Q: The target is the MGS-like domain of the carbamoyl phosphate synthase large chain from Leuconostoc citreum: IKVPQYGNVLFTVADADKAEAINLAKRFNNLGFALFATSGTGAHFAEQNLPVDILDKIAESDNNSVAALRSQRLQVVINTTQADDRAESDGRLIRNAAIENAVPLFTALDTVSAFLDVLESRSFTVNEMK

The starting antibody Fv, numbered sequentially along each chain, is: VH: QVQLVQSGAEVKKPGASVKVSCKASGYSFKVYIINWMRQAPGQGLEWMGWIWPILDFATYADKFQGRVTFTLDTSISTAYMELSRLRSDDTAVYYCARMDMLLGGLLDYWGQGTLVTVSS VL: DVVMTQSPLSLPVTLGQPASISCRSSQSLVNSNGVNLLHWYLQKPGQSPQLLIYLASNRASGVPDRFSGSGSGTDFTLKISRVEAEDVGVYYCMQSFQIRPTFGQGTKLEIK

Predicted structure:
Amino acid sequence: IKVPQYGNVLFTVADADKAEAINLAKRFNNLGFALFATSGTGAHFAEQNLPVDILDKIAESDNNSVAALRSQRLQVVINTTQADDRAESDGRLIRNAAIENAVPLFTALDTVSAFLDVLESRSFTVNEMK
Amino acid sequence: QVQLVQSGAEVKKPGASVKVSCKASGYSFKVYIINWMRQAPGQGLEWMGWIWPILDFATYADKFQGRVTFTLDTSISTAYMELSRLRSDDTAVYYCARMDMLLGGLLDYWGQGTLVTVSS
Amino acid sequence: DVVMTQSPLSLPVTLGQPASISCRSSQSLVNSNGVNLLHWYLQKPGQSPQLLIYLASNRASGVPDRFSGSGSGTDFTLKISRVEAEDVGVYYCMQSFQIRPTFGQGTKLEIK
Repeated sequence: IKVPQYGNVLFTVADADKAEAINLAKRFNNLGFALFATSGTGAHFAEQNLPVDILDKIAESDNNSVAALRSQRLQVVINTTQADDRAESDGRLIRNAAIENAVPLFTALDTVSAFLDVLESRSFTVNEMK
Repeated sequence: QVQLVQSGAEVKKPGASVKVSCKASGYSFKVYIINWMRQAPGQGLEWMGWIWPILDFATYADKFQGRVTFTLDTSISTAYMELSRLRSDDTAVYYCARMDMLLGGLLDYWGQGTLVTVSS
Repeated sequence: DVVMTQSPLSLPVTLGQPASISCRSSQSLVNSNGVNLLHWYLQKPGQSPQLLIYLASNRASGVPDRFSGSGSGTDFTLKISRVEAEDVGVYYCMQSFQIRPTFGQGTKLEIK
């Protein structure tokens, strides 16, 4: 069977979380999710040779995270806030757009890890035989 | 092995509510998304929404937002769809189906369907 | 929402002859890994739909090899090399590229 492919996951995480987010992103990628990220997070992923589609800042272009959420292209959003997060930050706008468009939103990486544990428990033998 | 068994046919009056059950067996219930579709007589398939058991998170097609609610009882591996304020054009066969997220979001197993008739 | 357009909507076929059903999407269904998130279902008379083809070209378990799927991007085709009586029903394509999947209108295959 060819590599299974489902879903697009957006990472936009605080600087302190970027190292842990790499490991979680690899797990999503191994399950067949395509990775999307905002510029800071995406640059970090790219330095680690993760295939990532980098979305622009909301103010800069139509190819941004809010547009992706509105077009229903993202199945999961992972957003952690920086200690100095501002009310008008892209992170806040992204969280609001995820809620408005009913896209699952994770705000804590340990919760993401638990979610991945469940997905990874899927029986591989049955699906391989298809 | 994998099986989705739905509750029986229902006849309702306009303005009532209906709750259809979908009992899953033969697989790990939390791993797969449950989708709900309907099919009016002589018409095509219409997606109503889905619920993701791991997250207890549901999304609904815009047409049904505000009238439909998806719930779960994970202890008995059962999903529920409740549609309120029924109208005659809600007469349809309602289906649940399992979505395999890791195989591209395909719907590999479907319930047998539940006929809901709304007559005035 | 991605609009899925099937043609023809009605397909009368003589037993033993080939059949071909087209499905077009209003936007590309190819993800970043080159995978087409498009699936085909058959609903036989009086039955629930059943999966035939997933990811554009893979036959589901138990599906005879006379069924094949092809296409990429926005244009997809389901072919039946030799139609048999049990192939009667309504065929649907479905995209799962977006979080909210959508179906084509259906193609009713009938034996002449």

A: All structures and binding outcomes here are computed predictions, not measurements.

Q: How does a variant with glycine in place of heavy-chain Trp52 and arginine in place of light-chain Gln98 compare with the starting template?

A: It is predicted to bind more weakly. Trp52 rests on target Pro104 and Phe115, while Gln98 hydrogen-bonds to the target's Ser71 backbone. The variant cannot be placed reliably, but glycine plausibly leaves a hydrophobic patch uncovered.

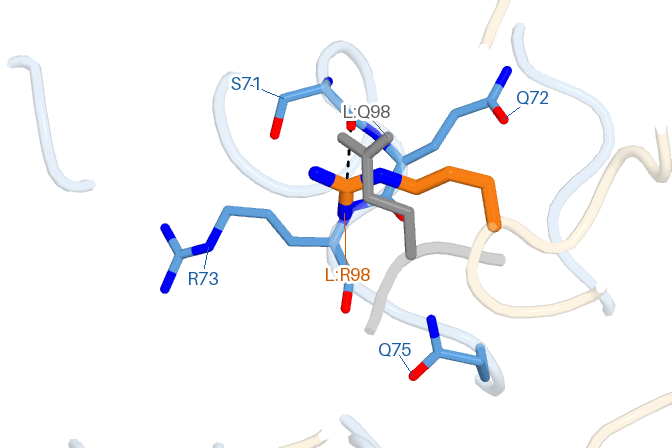
Arginine (orange) in place of light-chain Gln98 (gray), with target Ser71, Gln72 and Arg73 in blue. These views use one predicted model apiece and draw its polar contacts as dashes; the text counts only contacts that most of the models share.

Q: Do glutamine in place of heavy-chain Thr59 and glutamate in place of light-chain Tyr54 strengthen or weaken the complex?

A: They weaken the modelled complex. Thr59 touches target Ala102, and framework Tyr54 has no consistent target contact. The new pose is uncertain, leaving the cause unclear.

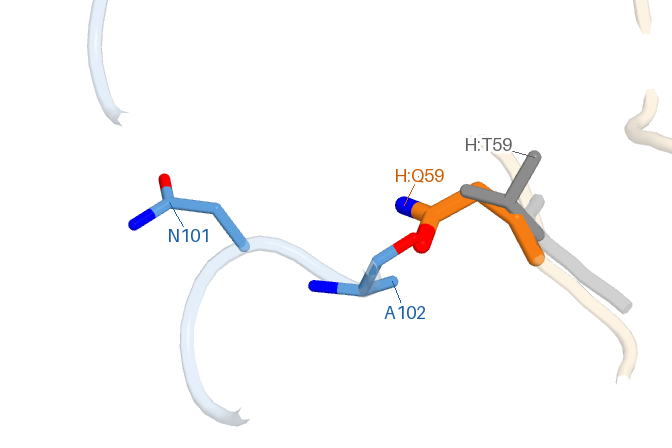
Glutamine in place of heavy-chain Thr59, overlaid on the template's pose beside target Asn101 and Ala102.

Q: Do phenylalanine in place of heavy-chain Met101 and valine in place of light-chain Asn31 compromise binding?

A: No, they bring a large predicted improvement, and this becomes the template. Met101 touches target Leu119; Phe101 also reaches target Tyr6 and Phe33, suggesting that a ring suits this aromatic patch. Val31 grazes the target where Asn31 has no lasting contact. The pose shifts, and light-chain Ser32 and Asn33 gain hydrogen bonds to target Gln5 and Val3. Neither mutation can take sole credit.

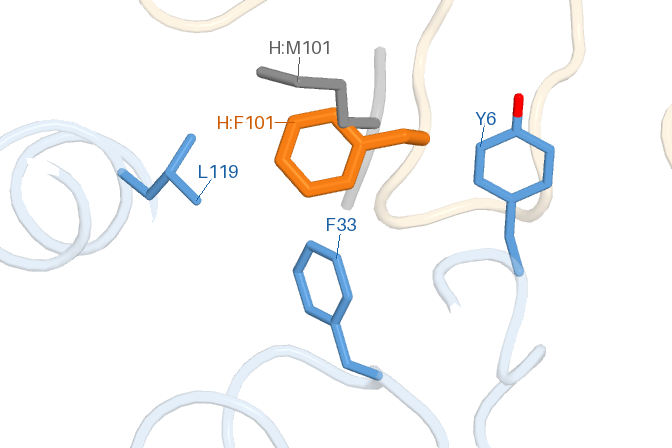
Phenylalanine in place of heavy-chain Met101, with target Tyr6, Phe33 and Leu119.

Q: Do histidine in place of heavy-chain Phe101, isoleucine in place of heavy-chain Leu102 and tyrosine in place of light-chain Ser96 weaken or strengthen binding?

A: They greatly weaken predicted binding, and no dependable pose emerges. Polar histidine may suit Phe101's hydrophobic patch poorly. Isoleucine could disturb Leu102's fit against target Leu31 and Arg122, and tyrosine could crowd target Tyr6, which Ser96 touches.

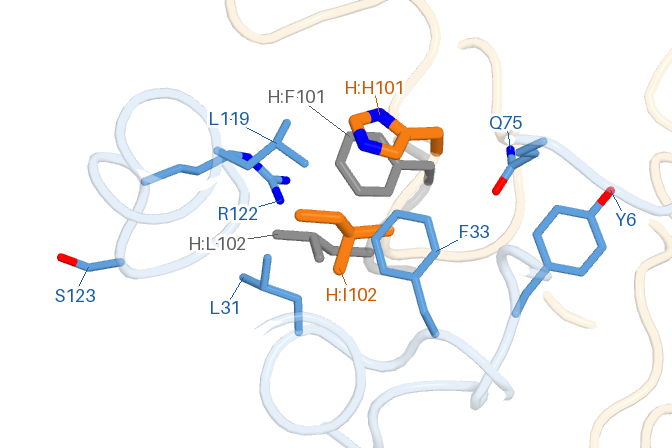
Histidine and isoleucine in place of heavy-chain Phe101 and Leu102, with target Tyr6, Leu31, Phe33 and Arg122.

Q: With arginine in place of heavy-chain Tyr32 and threonine in place of both light-chain Val31 and Ser96, is binding tightened or loosened?

A: Much loosened, by the look of the prediction. Tyr32 hydrogen-bonds to target Arg122, which might repel an arginine. With the pose unresolved, the threonines could also be responsible.

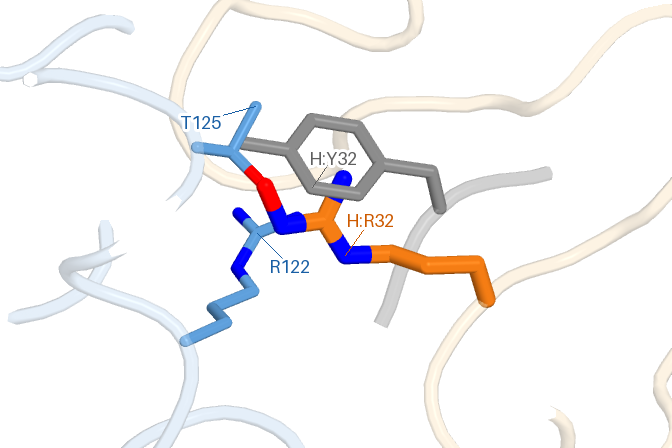
Arginine in place of heavy-chain Tyr32, with target Arg122 and Thr125.

Q: How does a variant bind with tyrosine in place of heavy-chain Leu103, tryptophan in place of light-chain Asn33 and histidine in place of light-chain Ile99?

A: Far more weakly than the template, as modelled. Tyr103 reaches target Val3 and Val126, and His99 trades contact with target Gln75 for a hydrogen bond to the target's Ala102 backbone. However, Trp33 loses asparagine's hydrogen bonds to target Lys2 and Val3, and neighbouring contacts disappear, which may outweigh the gains.

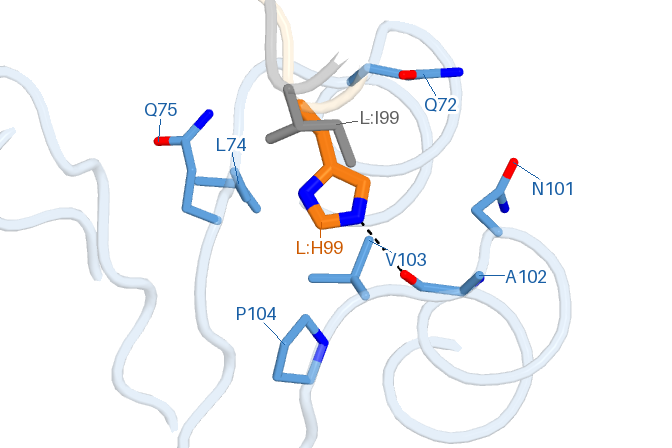
Histidine in place of light-chain Ile99, with target Gln72, Gln75 and Ala102.

Q: Do tyrosine, isoleucine and tryptophan in place of light-chain Asn33, Val35 and Leu55, respectively, strengthen or weaken the complex?

A: Neither, in the prediction, so the template stays. Tyr33 loses asparagine's hydrogen bonds but lies against target Lys2, while Ile35 and Trp55 keep contact with target Pro4. Light-chain Ser32 gains a hydrogen bond to the target's Gln5 backbone, perhaps compensating.

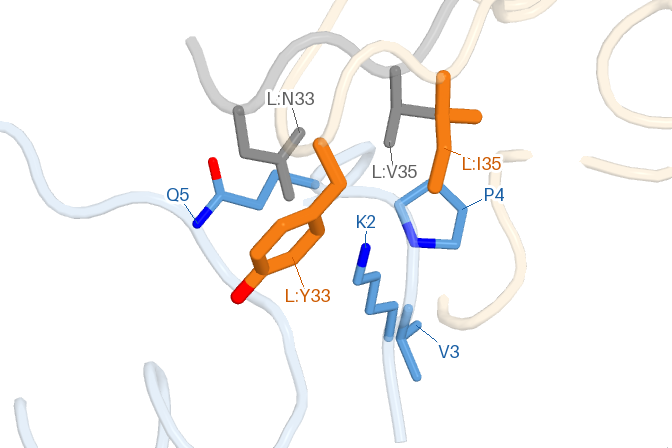
Tyrosine and isoleucine in place of light-chain Asn33 and Val35, with target Lys2 through Gln5.

Q: Does lysine in place of both heavy-chain Leu102 and light-chain Ser96 compromise binding?

A: Yes, predicted binding suffers badly. Lys102 gives up target Leu31 and puts a positive charge near target Arg122, probably causing repulsion. Lys96 loses serine's contact with target Tyr6 and only brushes target Gln75.

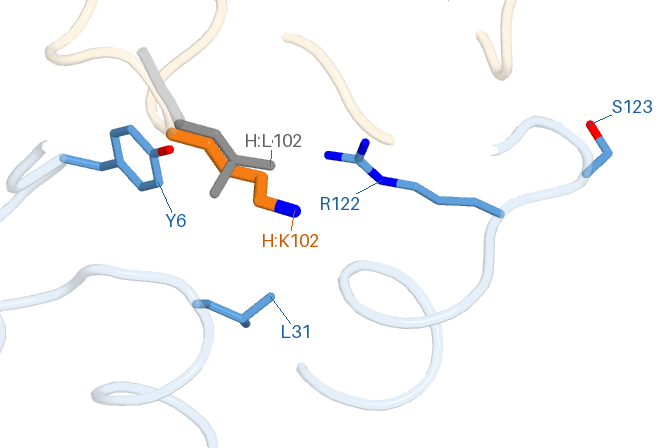
Lysine in place of heavy-chain Leu102, with target Tyr6, Leu31 and Arg122.

Q: Do valine in place of heavy-chain Ile54, glutamine in place of heavy-chain Leu102 and phenylalanine in place of light-chain Ile99 weaken or strengthen binding?

A: They strengthen computed binding, making this the template. Gln102 touches target Phe124 and hydrogen-bonds to the target's Leu31 backbone, which leucine's side chain cannot do. Val54 keeps target Phe115 and Val118 but loses Leu119. Phe99 loses a backbone hydrogen bond to target Gln72, and heavy-chain Asp100 loses its salt bridge to target Arg122. The new contacts may outweigh these losses.

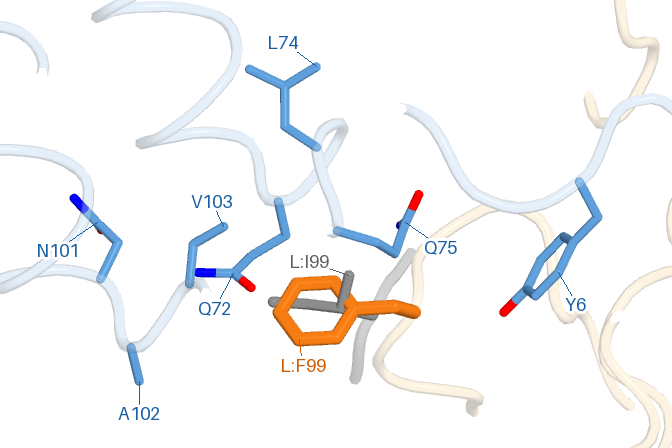
Phenylalanine in place of light-chain Ile99, with target Gln72 and Gln75.

Q: With phenylalanine in place of heavy-chain Tyr32, is binding tightened or loosened?

A: Seemingly neither, as modelled, and the template stays. Removing the hydroxyl costs the hydrogen bond and packing with target Arg122, so these appear dispensable.

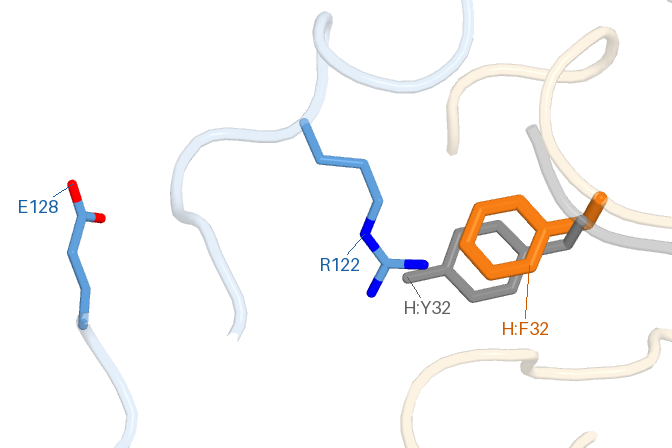
Phenylalanine in place of heavy-chain Tyr32, with target Arg122 and Glu128.

Q: How does a variant bind with phenylalanine in place of heavy-chain Trp52 and leucine in place of heavy-chain Gln102?

A: It is expected to bind far more weakly, though its placement is unreliable. The smaller ring may cover target Val76 and Phe115 less well, and leucine cannot supply glutamine's hydrogen bond to target Leu31.

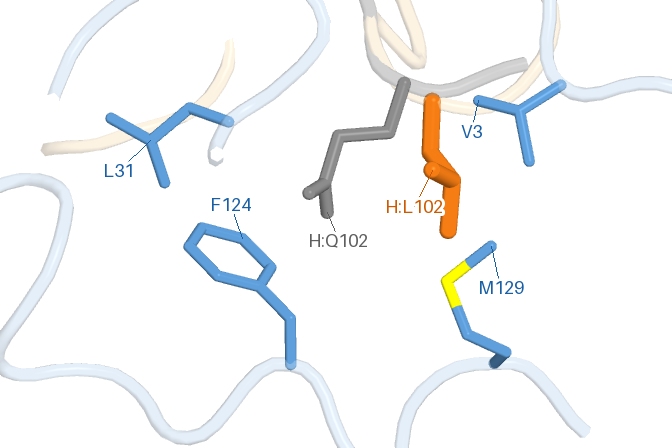
Leucine in place of heavy-chain Gln102, overlaid on the template's pose beside target Leu31 and Phe124.

Q: Do isoleucine in place of heavy-chain Val54 and asparagine in place of light-chain Val35 strengthen or weaken the complex?

A: They sharply weaken the predicted complex, which adopts a different pose. Residue 54 moves from target Phe115 and Val118 to Gln75, and Asn35 loses valine's contacts with target Lys2 and Pro4. Earlier templates accommodate Ile54, so polar Asn35 is the likelier cause.

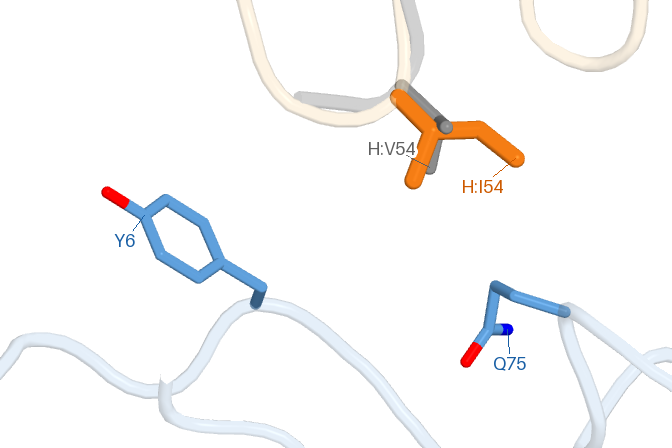
Isoleucine in place of heavy-chain Val54, with the template overlaid on the variant's pose near target Tyr6 and Gln75.

Q: Do phenylalanine in place of heavy-chain Leu103, glutamate in place of heavy-chain Gly105 and aspartate in place of light-chain Leu55 compromise binding?

A: Yes, severely, in the prediction. The antibody sits differently, losing the leucines' contacts with target Met129 and Pro4. Gly105 skims target Tyr6, whereas Glu105 meets target Thr111. The added charges may suit the original, largely nonpolar surroundings poorly.

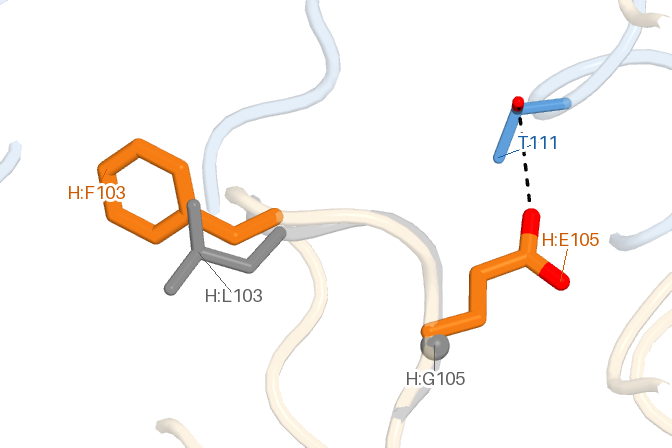
Phenylalanine and glutamate in place of heavy-chain Leu103 and Gly105, with the template overlaid on the variant's pose near target Thr111.

Q: Does isoleucine in place of light-chain Phe99 weaken or strengthen binding?

A: It strengthens predicted binding and joins the template. Ile99 keeps contact with target Gln75 and restores packing and the backbone hydrogen bond with target Gln72. This suggests that heavy-chain Val54 and Gln102, as a pair, help despite the phenylalanine introduced alongside them.

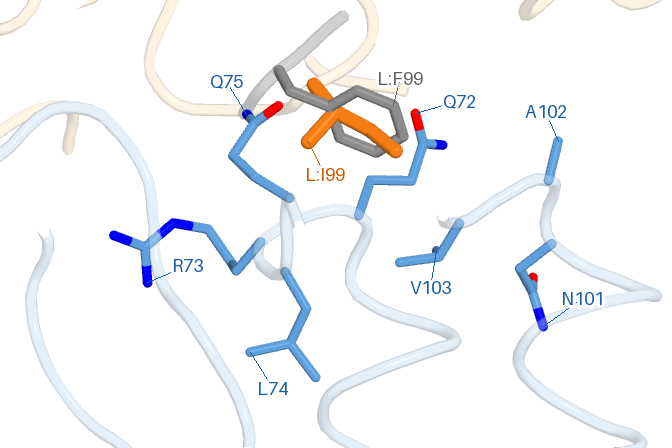
Isoleucine in place of light-chain Phe99, with target Gln72 and Gln75.

Q: With valine in place of light-chain Asn33, is binding tightened or loosened?

A: Loosened, going by the prediction. Asn33 hydrogen-bonds to target Lys2 and Val3, whereas valine makes no lasting contact. Light-chain Ser32 and Val35 also lose contacts, so asparagine may hold this loop against the target.

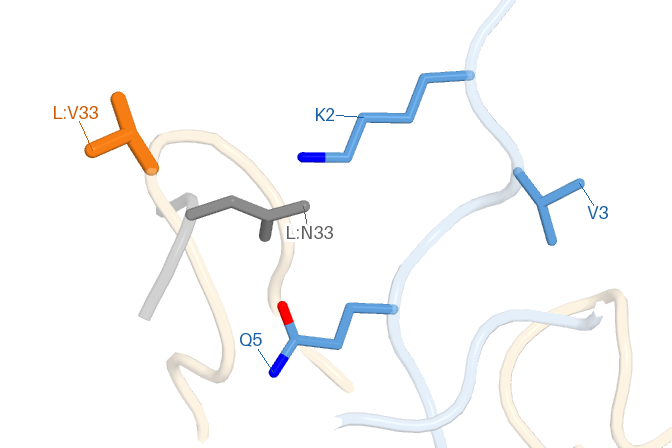
Valine in place of light-chain Asn33, with target Lys2, Val3 and Gln5.

Q: How does a variant bind with aspartate in place of heavy-chain Lys30 and asparagine in place of light-chain Arg100?

A: More weakly than the template, as computed. Residue 30 only grazes target Val118 either way, and Asn100 hydrogen-bonds to target Gln72 where arginine leans against it. These contacts do not explain the decline.

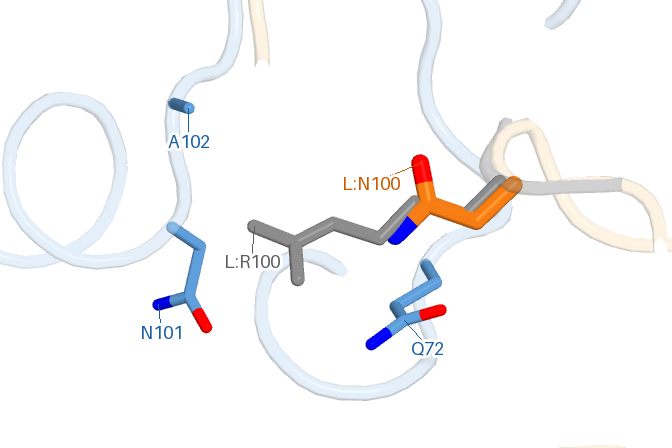
Asparagine in place of light-chain Arg100, with target Gln72, Asn101 and Ala102.

Q: Does histidine in place of light-chain Ile99, on its own, strengthen or weaken the complex?

A: It greatly weakens the modelled complex. His99 keeps isoleucine's contacts with target Gln72 and Gln75 and adds a hydrogen bond to Gln72, so the contacts offer no explanation. Partly burying a polar ring may cost more than that bond returns.

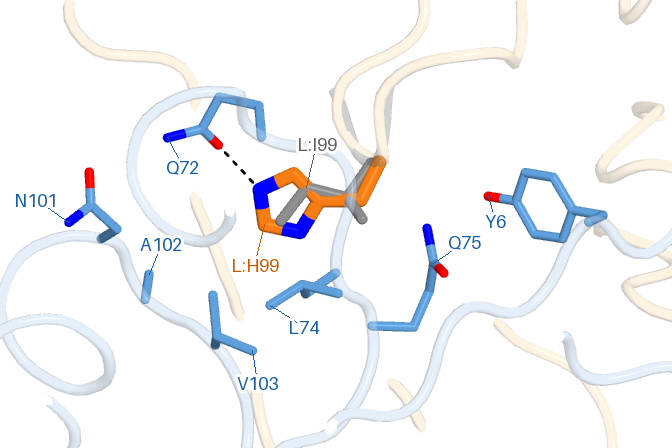
Histidine in place of light-chain Ile99, with target Gln72, Leu74 and Gln75.

Q: Which design is best overall?

A: The template carrying heavy-chain Val54, Phe101 and Gln102 and light-chain Val31, which is predicted to bind far better than the start: VH: QVQLVQSGAEVKKPGASVKVSCKASGYSFKVYIINWMRQAPGQGLEWMGWIWPVLDFATYADKFQGRVTFTLDTSISTAYMELSRLRSDDTAVYYCARMDFQLGGLLDYWGQGTLVTVSS VL: DVVMTQSPLSLPVTLGQPASISCRSSQSLVVSNGVNLLHWYLQKPGQSPQLLIYLASNRASGVPDRFSGSGSGTDFTLKISRVEAEDVGVYYCMQSFQIRPTFGQGTKLEIK

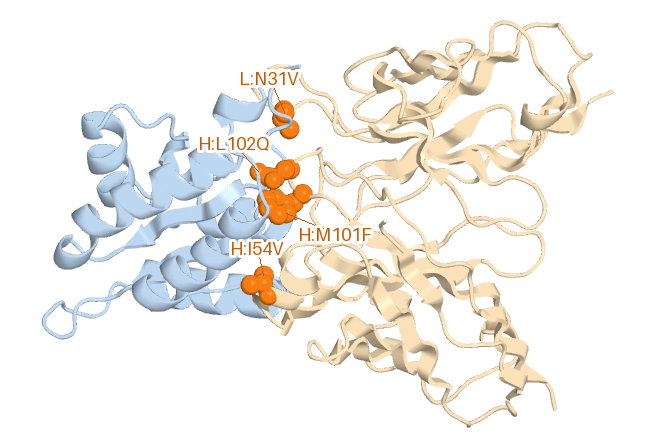
The whole complex, with the target pale blue, the antibody pale orange and side chains that differ from the start as orange spheres.

Q: What does this target want from a binder?

A: In the heavy chain, the predictions favor hydrophobic coverage: phenylalanine at 101 against target Tyr6, Phe33 and Leu119, and heavy-chain Trp52, Val54, Leu55 and Phe57 across the patch around target Pro104, Phe115 and Val118. Heavy-chain Gln102 adds a neutral hydrogen-bonding partner for target Leu31, Ser123 and Phe124.

In the light chain, they favor valines at 31 and 35 flanking hydrogen-bonding Ser32 and Asn33, along target Lys2 through Gln5. They also favor a small residue at 96 beside target Tyr6, and isoleucine at 99 against target Gln72 and Gln75. Of these preferences, only light-chain Asn33 and Ile99 rest on single mutations; the others are inferred from contacts or combined changes.

The predictions argue against rings at light-chain 99 and, less directly, against positive charge near target Arg122, shrinking heavy-chain Trp52, or polar replacements for the side chains covering target Pro4.